Supplementary Note: Successive mutations in the variable domains of an antibody Fv directed against adenosylcobinamide kinase

The target was adenosylcobinamide kinase from a Deltaproteobacteria bacterium, with the sequence: MAEKEVIFFTGGARSGKSAAAQLEAEGLEGQLVYLATAEVRDDEMADRVKKHQLVRGARWSTLEEPLDLAGALRSIGEDKGGVLVDCLTLWTSNLLERHHGDVDSILAMVDEFISELQKRRLNVVVVTNETGSGIVPIEPLARSFRDLAGTINQRVAAVADRAYLVVSGLPLRLGKS

The starting antibody Fv, given as its heavy-chain and light-chain variable domains, was: VH: EVQLQESGAELMKPGASVKISCKATGYDLTKGTTEWIKQRPGHSLEWIGEIFLLLNKIYYNEKVKGKVTFTADASSNTAYMQLSSLTSEDSAVYYCARWDGGKKYWGQGTTLTVSS VL: DIELTQSPATLSVTPGDSVSLSCRASQSVSSFLHWYQQKSHESPRLLIKYASTLMSGIPSRFSGSGSGTDFTLSINSVETEDFGVYFCQQAYGYPYTFGGGTKLDIK

The predicted pose of the binder on its target:
């Protein structure tokens, strides 16, 4: 009956975009999956991830996937009310590291994720950072990260049903309508 | 063509330190990862870690943390791995490997022998 | 650490035979698994990246398949130049790890 949607949230650091995306996902019925792209590299990071899981509550389960978002979406049953992907910015960083800067291999994985989103098997809410400000990567490499992140954000936004820019906790609907 | 040249074989005493180099030609050290791999005689390959200058990230296998230090010199297109406090367990062939254009290239290996 | 178990440990074949080498991971590594060939006294050589992508310059008789925990390297019509040790490596979770290897002997 109700069609599945892909909803895109972007914004700067501390914009409230994650909270806005979580609120959007919590408007869905049923159990929710938090699909985390952050890499756990030490015990301190693991503790922070565990604390976030506890705060989200019983409606949420967590799936950690720093690389294969398409595979992660395929593994989630259609009985789930929705999936919150947090976030494309960290996903871009992970892909650059694990594909060793090979942009063609990275874009092939992005295309697989886009294909899974387009199937509309699941309600998916996607969070990212707005590129062009608020990110301070290493100087010699800033342009390539920014360009790739921008490309990924644009491709995901292009297949989303709704897109929002969050500023100071306030979502602004972007021009998909 | 990418070619990786490692420093030559080393014979070292226990407790010493050694710095193994990996010089690339035809490759920009700043564009991809450099990995270091250990192989003891009769054993499989063991991943020591990697340095990824594109994002200024270094990762060490926890088993070698405190023993190994990665550095790089972009002007000479050379990566380095320093091993400290050498023991007989450090005797092995050490490979560097680098990614370029979706391909992976290996150095010829540096044989390290730690003997009293 | 993610453990990779390769089987068989040794495989003896006649040139012209087709073979399959197995690599099993202790947990999912998605498609982030590489296959290497190492001949005596040589550096490893990447054959297949990301489970199934054949590297440029590697003969088409080599192929890879699988995802998640079970992976296979296949060699169709083995040639004498194929003898050596084959290693799988996962590049999904830190630290990256290698399997114990499969030695391919030519009769």
């Amino acid at each position: 009956m109700a069609e599945k949607e892909v909803i895109f949230f972007t914004g700067g650091a501390r914009s409230g975009k994650s909270a806005a995306a979580q609120l959007e996902a919590e408007g869905l019925e049923g159990q929710l999956v938090y699909l985390a792209t952050a890499e756990v590299r030490d015990d301190e990071m693991a503790d922070r991830v565990k604390k976030h899981q506890l705060v989200r509550g019983a409606r949420w389960s967590t799936l950690e996937e720093p690389l294969d978002l398409a595979g992660a979406l395929r593994s989630i049953g259609e009985d789930k009310g929705g999936v919150l992907v947090d976030c494309l910015t960290l996903w871009t960083s992970n892909l650059l590291e694990r594909h060793h800067g090979d942009v063609d291999s990275i874009l092939a994985m992005v295309d697989e994720f886009i294909s899974e989103l387009q199937k509309r098997r699941l309600n998916v809410v996607v969070v990212t950072n707005e590129t062009g400000s608020g990110i301070v990567p290493i100087e010699p490499l800033a342009r390539s990260f920014r360009d790739l992140a921008g490309t990924i954000n644009q491709r995901v936004a292009a297949v989303a049903d709704r897109a929002y820019l969050v500023v100071s906790g306030l979502p602004l609907r972007l021009g998909k309508s | 063509e990418v070619q990786l040249q490692e420093s030559g074989a080393e014979l070292m005493k226990p407790g010493a330190s050694v710095k193994i180099s990996c010089k690339a030609t035809g490759y920009d050290l700043t564009k991809g990862t450099t990995e270091w791999i250990k192989q003891r005689p009769g054993h499989s390959l063991e991943w020591i870690g990697e340095i990824f200058l594109l994002l200024n990230k270094i990762y060490y296998n926890e088993k070698v943390k405190g023993k190994v230090t990665f550095t790089a010199d972009a002007s000479s297109n050379t990566a380095y791995m320093q091993l400290s406090s050498l023991t007989s367990e450090d005797s092995a062939v050490y490979y560097c490997a680098r990614w370029d254009g979706g391909k992976k290239y290996w150095g010829q290996g540096t044989t390290l022998t730690v003997s009293s | 650490d993610i453990e990779l178990t390769q089987s068989p440990a040794t495989l003896s074949v006649t040139p012209g035979d087709s073979v399959s080498l197995s690599c099993r991971a202790s947990q999912s590594v998605s498609s982030f698994l590489h296959w290497y060939q190492q001949k005596s006294h040589e550096s490893p050589r990447l054959l297949i990246k990301y489970a199934s992508t054949l590297m440029s310059g590697i003969p088409s008789r080599f192929s890879g398949s699988g995802s998640g925990t079970d992976f296979t390297l296949s060699i169709n019509s083995v040639e004498t130049e194929d003898f050596g040790v084959y290693f799988c490596q996962q590049a999904y979770g830190y630290p990256y790890t290698f399997g114990g290897g499969t030695k391919l002997d030519i009769k």

All structures and all effects on binding described here were estimated from computed models, and none has been tested by experiment. Binder residues are numbered sequentially along each chain as shown, and "the parent sequence" denotes the best design reached so far, to which each new design was compared.

The first design combined heavy-chain F52→Y + heavy-chain L53→F + light-chain A91→V. This mutant was expected to bind the target far less avidly than the parent sequence, which was therefore kept. In the parent model, heavy-chain F52 and L53 sat in CDR-H2, where F52 lay against L96 and E97 of the target and L53 only grazed L141. Light-chain A91, in CDR-L3, lightly touched R98. With the mutations in place, the model no longer placed the antibody reliably, so no replacement contacts could be read. All three side chains became larger, and crowding in these loops is a possible reason, but the three effects cannot be separated.

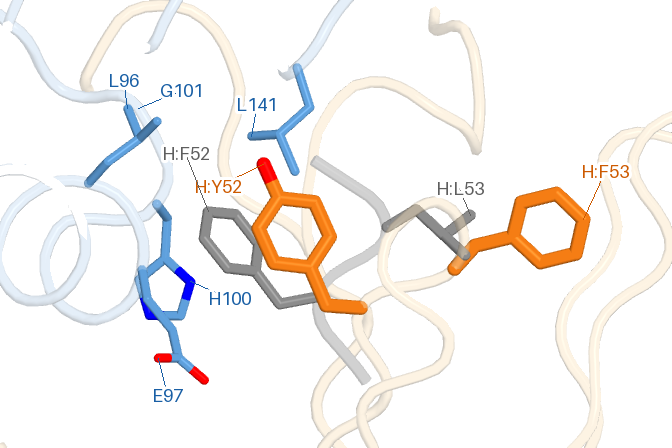
Close-up of heavy-chain F52→Y and L53→F, with the old side chains in gray, the new ones in orange and target residues L96, E97, H100, G101 and L141 in blue. Throughout, dashed lines are the polar contacts of just the one model drawn; some don't hold up in repeat predictions, and the text doesn't count them.

The second design carried heavy-chain K57→N + light-chain A91→T. Judged against the parent sequence, this pair was predicted to confer strongly diminished binding to the target, and neither mutation was retained. Heavy-chain K57, in CDR-H2, formed a salt bridge with target E97 and a hydrogen bond to S93, but its positive charge also lay close to that of R41. Light-chain A91 again made only slight contact with R98. The mutant complex could not be positioned with confidence. Asparagine gives up the attraction to E97 but also removes the like charge beside R41, so the parent contacts alone do not explain so large a loss, nor do they show which mutation was responsible.

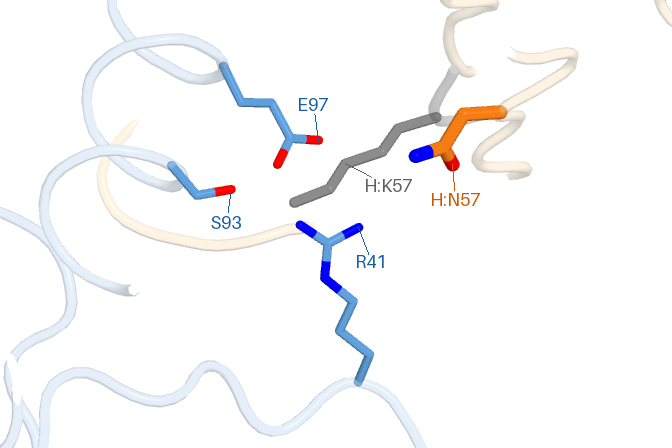
Close-up of heavy-chain K57→N, with the variant laid onto the pose of the earlier design and target residues R41, S93 and E97 shown.

The third design joined heavy-chain K31→L + heavy-chain L54→P + light-chain A91→S. The predicted affinity of this variant for the target increased greatly, and all three mutations were carried forward into a new parent sequence. Heavy-chain K31, in CDR-H1, had only brushed H100 and G101, and L31 made no steady contact. In CDR-H2, L54 had packed against L96 and L141, whereas P54 kept only L141. In CDR-L3, the backbone of light-chain S91 formed a hydrogen bond to R98 that A91 had not made. Elsewhere, light-chain Y50 came to rest on S105 and light-chain Y96 gained a hydrogen bond to R98. Against this, heavy-chain T33 lost its hydrogen bond to H100, F52 its packing on L96, and L55 its packing on S93. The stronger polar engagement of R98 may have outweighed those losses, although the contribution of each mutation remains unresolved.

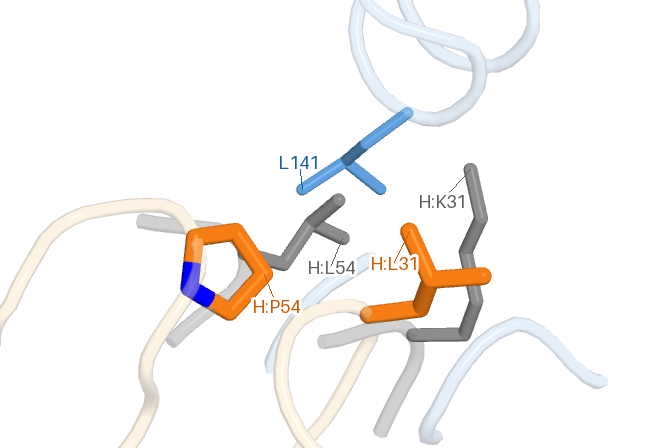
Close-up of heavy-chain L54→P and K31→L, with the old binder laid onto the new pose and target residue L141 shown.

The fourth design introduced light-chain F32→I + light-chain Y50→E. If this pair was introduced, the predicted verdict for binding was severe impairment, and the parent sequence was left unchanged. Light-chain F32, in CDR-L1, had packed against L67, H99 and M109 of the target, while Y50, in CDR-L2, had rested on H99 and S105. The model of the mutant gave no dependable arrangement of either new residue. Both mutations removed an aromatic ring from the surroundings of H99, which probably weakened the packing there, but the shares of the two were not resolved.

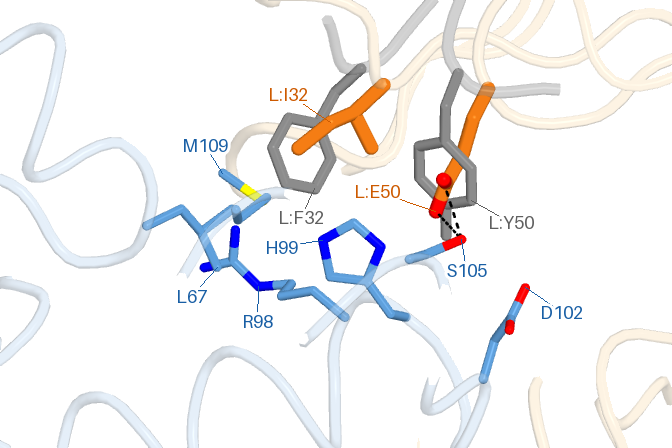
Close-up of light-chain Y50→E and F32→I, with target residues L67, R98, H99, D102, S105 and M109 shown.

The fifth design contained heavy-chain G102→R + light-chain S30→H. This mutant was expected to bind the target much less avidly than the parent sequence, and it was set aside. Heavy-chain G102, in CDR-H3, had lain just within reach of target D102. Light-chain S30, in CDR-L1, had formed a hydrogen bond to D68 and packed on it. Neither contact could be traced in the mutant, whose placement on the target was uncertain. Charge alone would have favored arginine near D102, so the greater bulk of the new side chains is a more plausible, though unproven, cause.

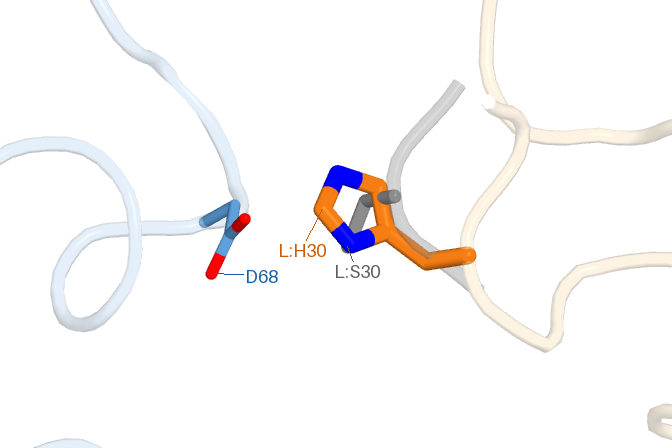
Close-up of light-chain S30→H, with target residue D68 shown.

The sixth design tested light-chain F32→P alone. Judged against the parent sequence, this mutation was predicted to confer severely diminished binding to the target and was not adopted. F32 had supplied an aromatic face to L67, H99 and M109. With proline in its place, the modeled antibody had no trustworthy position on the target. Because nothing else changed, the loss can be assigned to this position. Proline is smaller and has no aromatic ring, so it probably could not fill the same space among these residues.

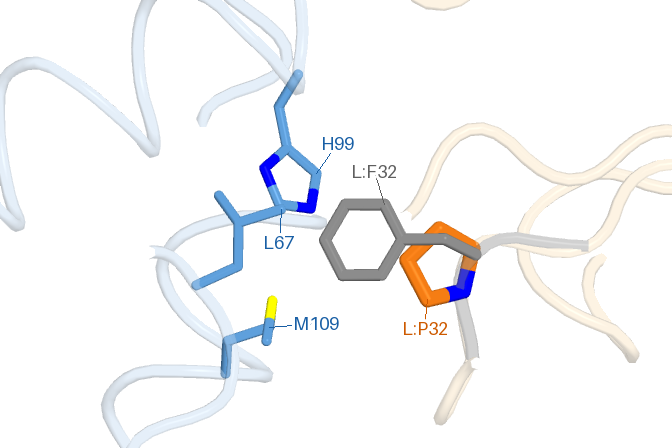
Close-up of light-chain F32→P, with the variant laid onto the pose of the earlier design and target residues L67, H99 and M109 shown.

The seventh design combined light-chain S30→L + light-chain Y50→L. The predicted affinity of this variant for the target decreased sharply, and the parent sequence stood. S30 had been hydrogen-bonded to D68, and Y50 had packed on H99 and S105. No reliable contacts were available for either leucine. A leucine side chain cannot form a hydrogen bond, so it was probably a poor partner for the charged D68, and at position 50 it also lacked the aromatic ring of tyrosine. The design does not show which change mattered more.

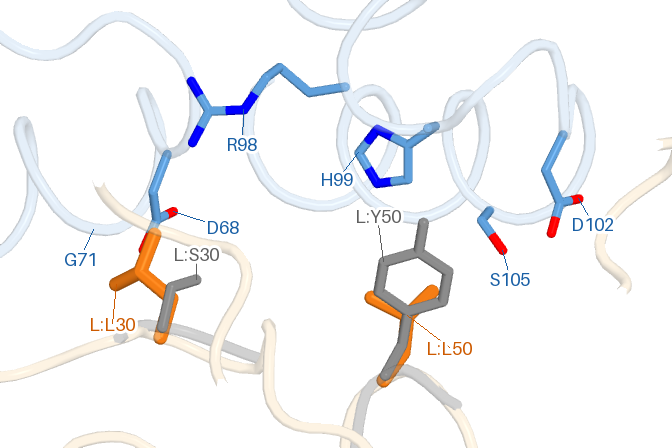
Close-up of light-chain Y50→L and S30→L, with the variant laid onto the pose of the earlier design and target residues D68, G71, R98, H99, D102 and S105 shown.

The eighth design paired heavy-chain G32→Y + light-chain Y94→P. If this pair was introduced, the predicted verdict for binding was essentially no change, and the parent sequence was retained. Heavy-chain G32, in CDR-H1, had made no steady contact, whereas Y32 packed on L141. In CDR-L3, light-chain Y94 had packed on R41 and R98, and P94 merely skimmed them. Heavy-chain F52 and P54 also lost their packing on E97 and L141, respectively, and the backbone of light-chain S91 lost its hydrogen bond to R98. The new tyrosine contact may have offset these losses, but the paired design cannot confirm it.

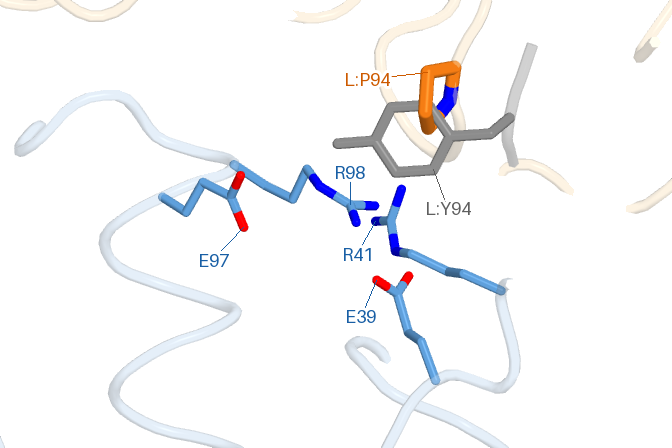
Close-up of light-chain Y94→P, with target residues E39, R41, E97 and R98 shown.

The ninth design carried light-chain Y94→L alone. This mutant was expected to bind the target less avidly than the parent sequence, so Y94 was kept. The tyrosine had packed on R41 and R98, while leucine made only marginal contact with them. A new hydrogen bond between light-chain Y50 and H99 did not compensate in the prediction. The likely reason is the loss of an aromatic surface beside the two arginines.

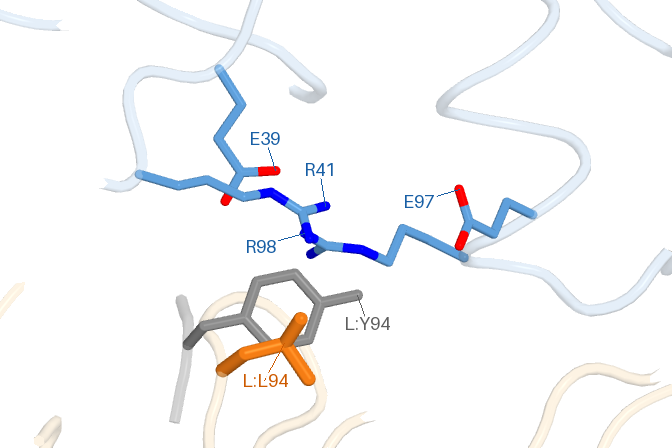
Close-up of light-chain Y94→L, with target residues E39, R41, E97 and R98 shown.

The tenth design contained heavy-chain W99→S + light-chain Y92→M. Judged against the parent sequence, this pair was predicted to confer greatly diminished binding to the target, and neither mutation was accepted. Heavy-chain W99, in CDR-H3, had packed on H100. Light-chain Y92, in CDR-L3, had formed a hydrogen bond to E65, packed on E65 and L67, and made a backbone hydrogen bond to R98. The mutant complex was not modeled firmly enough to show what replaced these contacts. Serine is far smaller than tryptophan, and methionine lacks the hydroxyl group of tyrosine, so both sites probably lost favorable interactions, in unknown proportion.

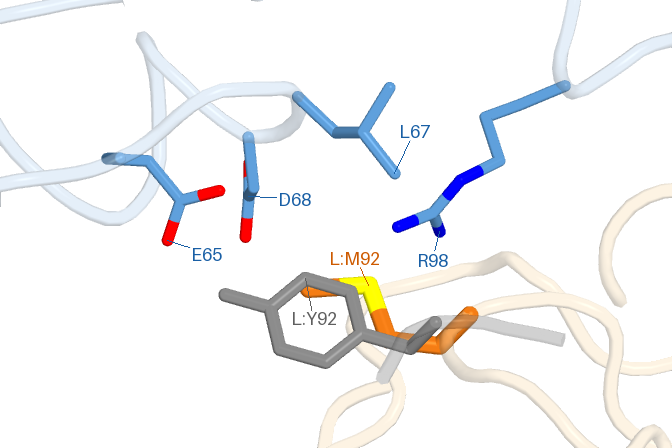
Close-up of light-chain Y92→M, with target residues E65, L67, D68 and R98 shown.

The eleventh design joined light-chain S30→R + light-chain Y50→G. The predicted affinity of this variant for the target fell heavily, and the parent sequence was unaltered. S30 had been hydrogen-bonded to D68, and Y50 had packed on H99 and S105. The position of the mutant on the target was too uncertain for its contacts to be described. Arginine carries a charge opposite to that of D68, so electrostatics do not account for the result. Glycine, however, has no side chain with which to replace the tyrosine packing, which may explain part of the loss.

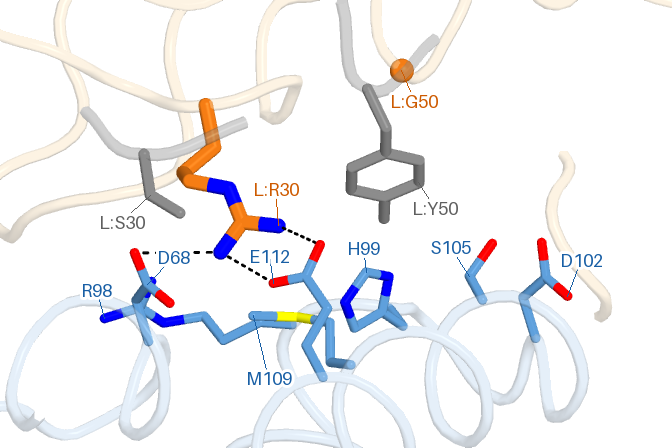
Close-up of light-chain S30→R and Y50→G, with target residues D68, R98, H99, D102, S105, M109 and E112 shown.

The twelfth design introduced heavy-chain F52→L alone. If this mutation was introduced, the predicted verdict for binding was impairment, and F52 was kept. Leucine still packed on E97, as phenylalanine had. Heavy-chain L31 gained packing on P140, L55 gained packing on L141, and light-chain Y50 gained a hydrogen bond to H99. At the same time, the hydrogen bonds to R98 from the backbone of light-chain S91 and from Y96 disappeared. Their loss may have outweighed the gains, although the local contact at position 52 does not itself explain the result.

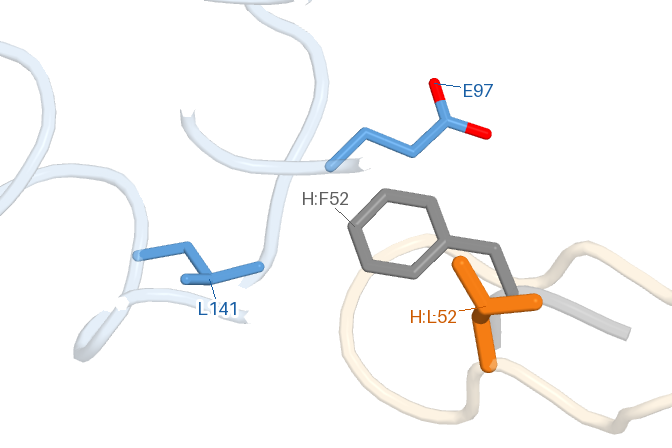
Close-up of heavy-chain F52→L, with target residues E97 and L141 shown.

The thirteenth design combined heavy-chain K57→N + light-chain M55→L. This mutant was expected to bind the target more avidly than the parent sequence, and both mutations were carried forward. K57 had formed a salt bridge with E97 while lying near the like-charged R41. N57 instead formed a hydrogen bond to E97. Light-chain position 55, in CDR-L2, made no steady target contact before or after the mutation. Relief of the charge repulsion at R41 is a plausible reason for the gain, but a contribution from L55 cannot be excluded. The same K57→N mutation had accompanied a large predicted loss in the second design, where it was paired with A91→T in the starting sequence, so its effect may depend on its partners.

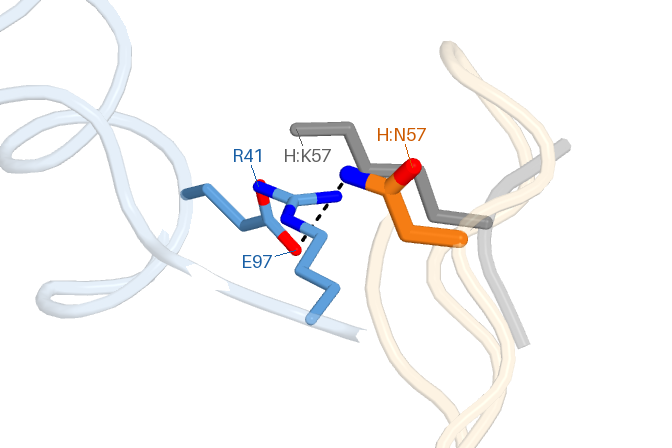
Close-up of heavy-chain K57→N, with target residues R41 and E97 shown.

The fourteenth design tested light-chain F32→Y alone. Judged against the parent sequence, this mutation was predicted to confer improved binding to the target, and Y32 entered the new parent sequence. The tyrosine preserved the packing of phenylalanine on L67, H99 and M109 and added a hydrogen bond to H99. As the only mutation made, it can be credited with the gain, which probably arose from adding a polar group without giving up the aromatic ring.

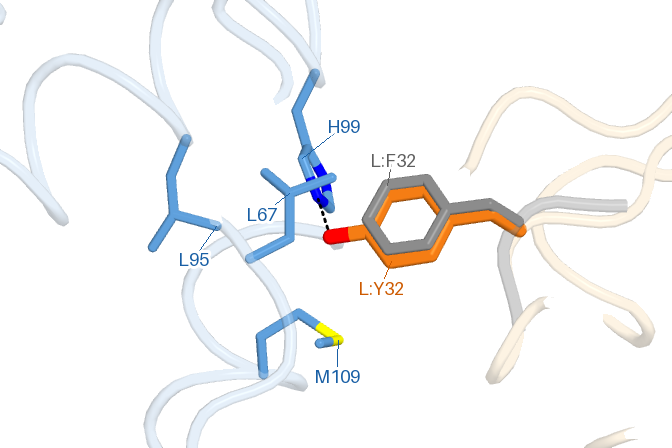
Close-up of light-chain F32→Y, with target residues L67, L95, H99 and M109 shown.

The fifteenth design carried light-chain S30→N + light-chain S31→Q + light-chain S91→K. The predicted affinity of this variant for the target decreased markedly, and the parent sequence was preserved. N30 kept both the hydrogen bond to D68 and the packing on it. Q31, also in CDR-L1, lost the faint contact that S31 had made with M109. K91 replaced the backbone hydrogen bond to R98 with a hydrogen bond to H100. Heavy-chain Y59 gained a hydrogen bond to E97 and light-chain Y96 packed on R98, while heavy-chain P54 lost its packing on I138. A positive charge brought near R98 may have been unfavorable, but the three mutations were not separated.

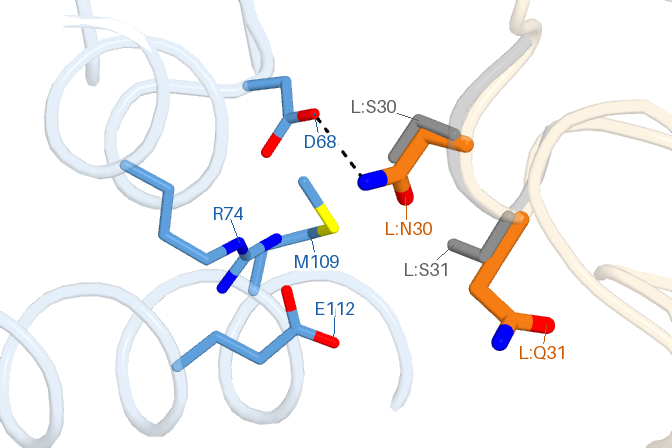
Close-up of light-chain S30→N and S31→Q, with target residues D68, R74, M109 and E112 shown.

The sixteenth design paired light-chain Y32→F + light-chain Y94→L. If this pair was introduced, the predicted verdict for binding was pronounced impairment, and both tyrosines were retained. F32 still packed on L67, H99 and M109 but lost the hydrogen bond to H99. L94 only lightly touched R98, on which Y94 had packed. Heavy-chain P54 lost its packing on I138, and hydrogen bonds from heavy-chain Y59 to R41 and from light-chain Y96 to R98 were also lost. The removal of both tyrosine hydroxyl groups and one aromatic ring is consistent with the outcome, though the two contributions remain combined.

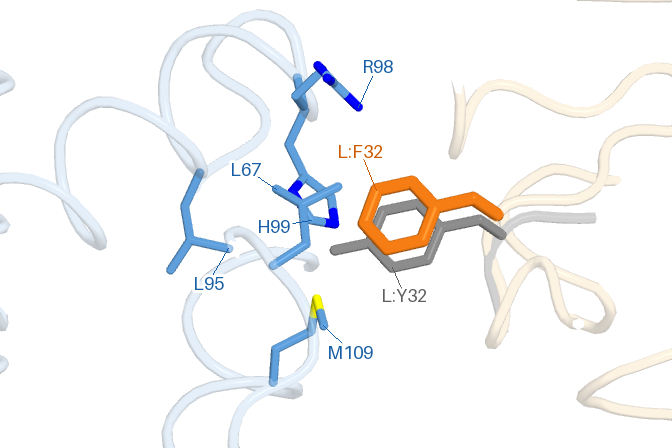
Close-up of light-chain Y32→F, with target residues L67, L95, R98, H99 and M109 shown.

The seventeenth design changed heavy-chain P54→N alone. This mutant was expected to bind the target less avidly than the parent sequence, and P54 was kept. Proline had packed on I138 and L141, whereas asparagine made no steady contact. Heavy-chain F52 gained packing on L141 but lost it on E97, L31 no longer packed on P140, and the hydrogen bond from light-chain Y96 to R98 was lost. A polar side chain was probably less suited than proline to the hydrophobic I138 and L141.

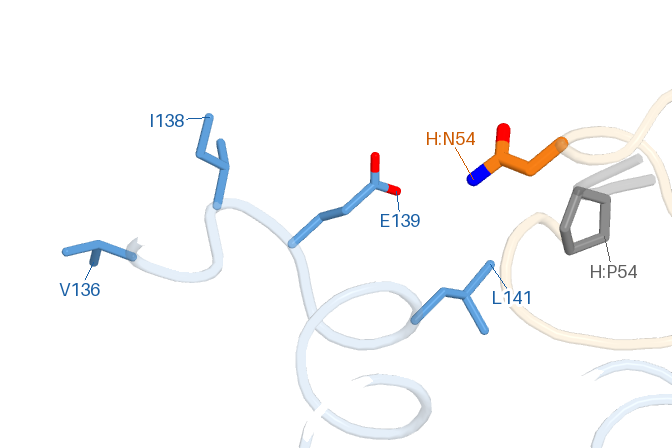
Close-up of heavy-chain P54→N, with target residues V136, I138, E139 and L141 shown.

The best design was therefore the fourteenth, which was predicted to bind far better than the starting Fv. It differed from the start by heavy-chain K31→L + L54→P + K57→N and light-chain F32→Y + M55→L + A91→S, and its sequence was: VH: EVQLQESGAELMKPGASVKISCKATGYDLTLGTTEWIKQRPGHSLEWIGEIFLPLNNIYYNEKVKGKVTFTADASSNTAYMQLSSLTSEDSAVYYCARWDGGKKYWGQGTTLTVSS VL: DIELTQSPATLSVTPGDSVSLSCRASQSVSSYLHWYQQKSHESPRLLIKYASTLLSGIPSRFSGSGSGTDFTLSINSVETEDFGVYFCQQSYGYPYTFGGGTKLDIK

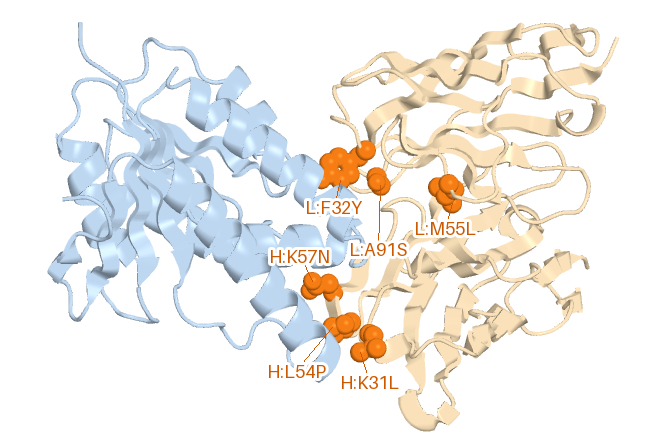
The whole final complex, with the target in pale blue, the binder in pale orange and the side chains that differ from the start shown as orange spheres.

Taken together, the predictions favored a light chain rich in tyrosine around H99 and R98 of the target. Position 32 carried the clearest lesson: it needed an aromatic ring to pack on L67, H99 and M109, and a tyrosine hydroxyl improved it further, while proline was strongly disfavored. Y94 was preferred to leucine beside R98, although proline there was tolerated when heavy-chain G32→Y was also present. Y50 and Y92 appeared worth keeping for their contacts with H99 and S105 and with E65, respectively, but they were replaced only in combination with other mutations. The same doubt applies to light-chain S30, a small polar partner for D68, and to S91, whose backbone engaged R98; lysine at position 91 appeared only in a poorly ranked combination.

On the heavy chain, the predictions favored F52 over leucine, and proline over asparagine at position 54, where it met the hydrophobic I138 and L141. L31 packed on I138 and P140 in the final model, but its benefit was never isolated. Neutral, polar N57 suited the space between R41 and E97 in the final setting, though not in every combination tried. W99, which packed on H100, and the small G102 are best conserved on present evidence, each having been altered only once and alongside another mutation. For this target, the predictions advise against removing aromatic rings near H99 and R98, placing polar side chains against I138 and L141, and adding positive charge close to R41 or R98.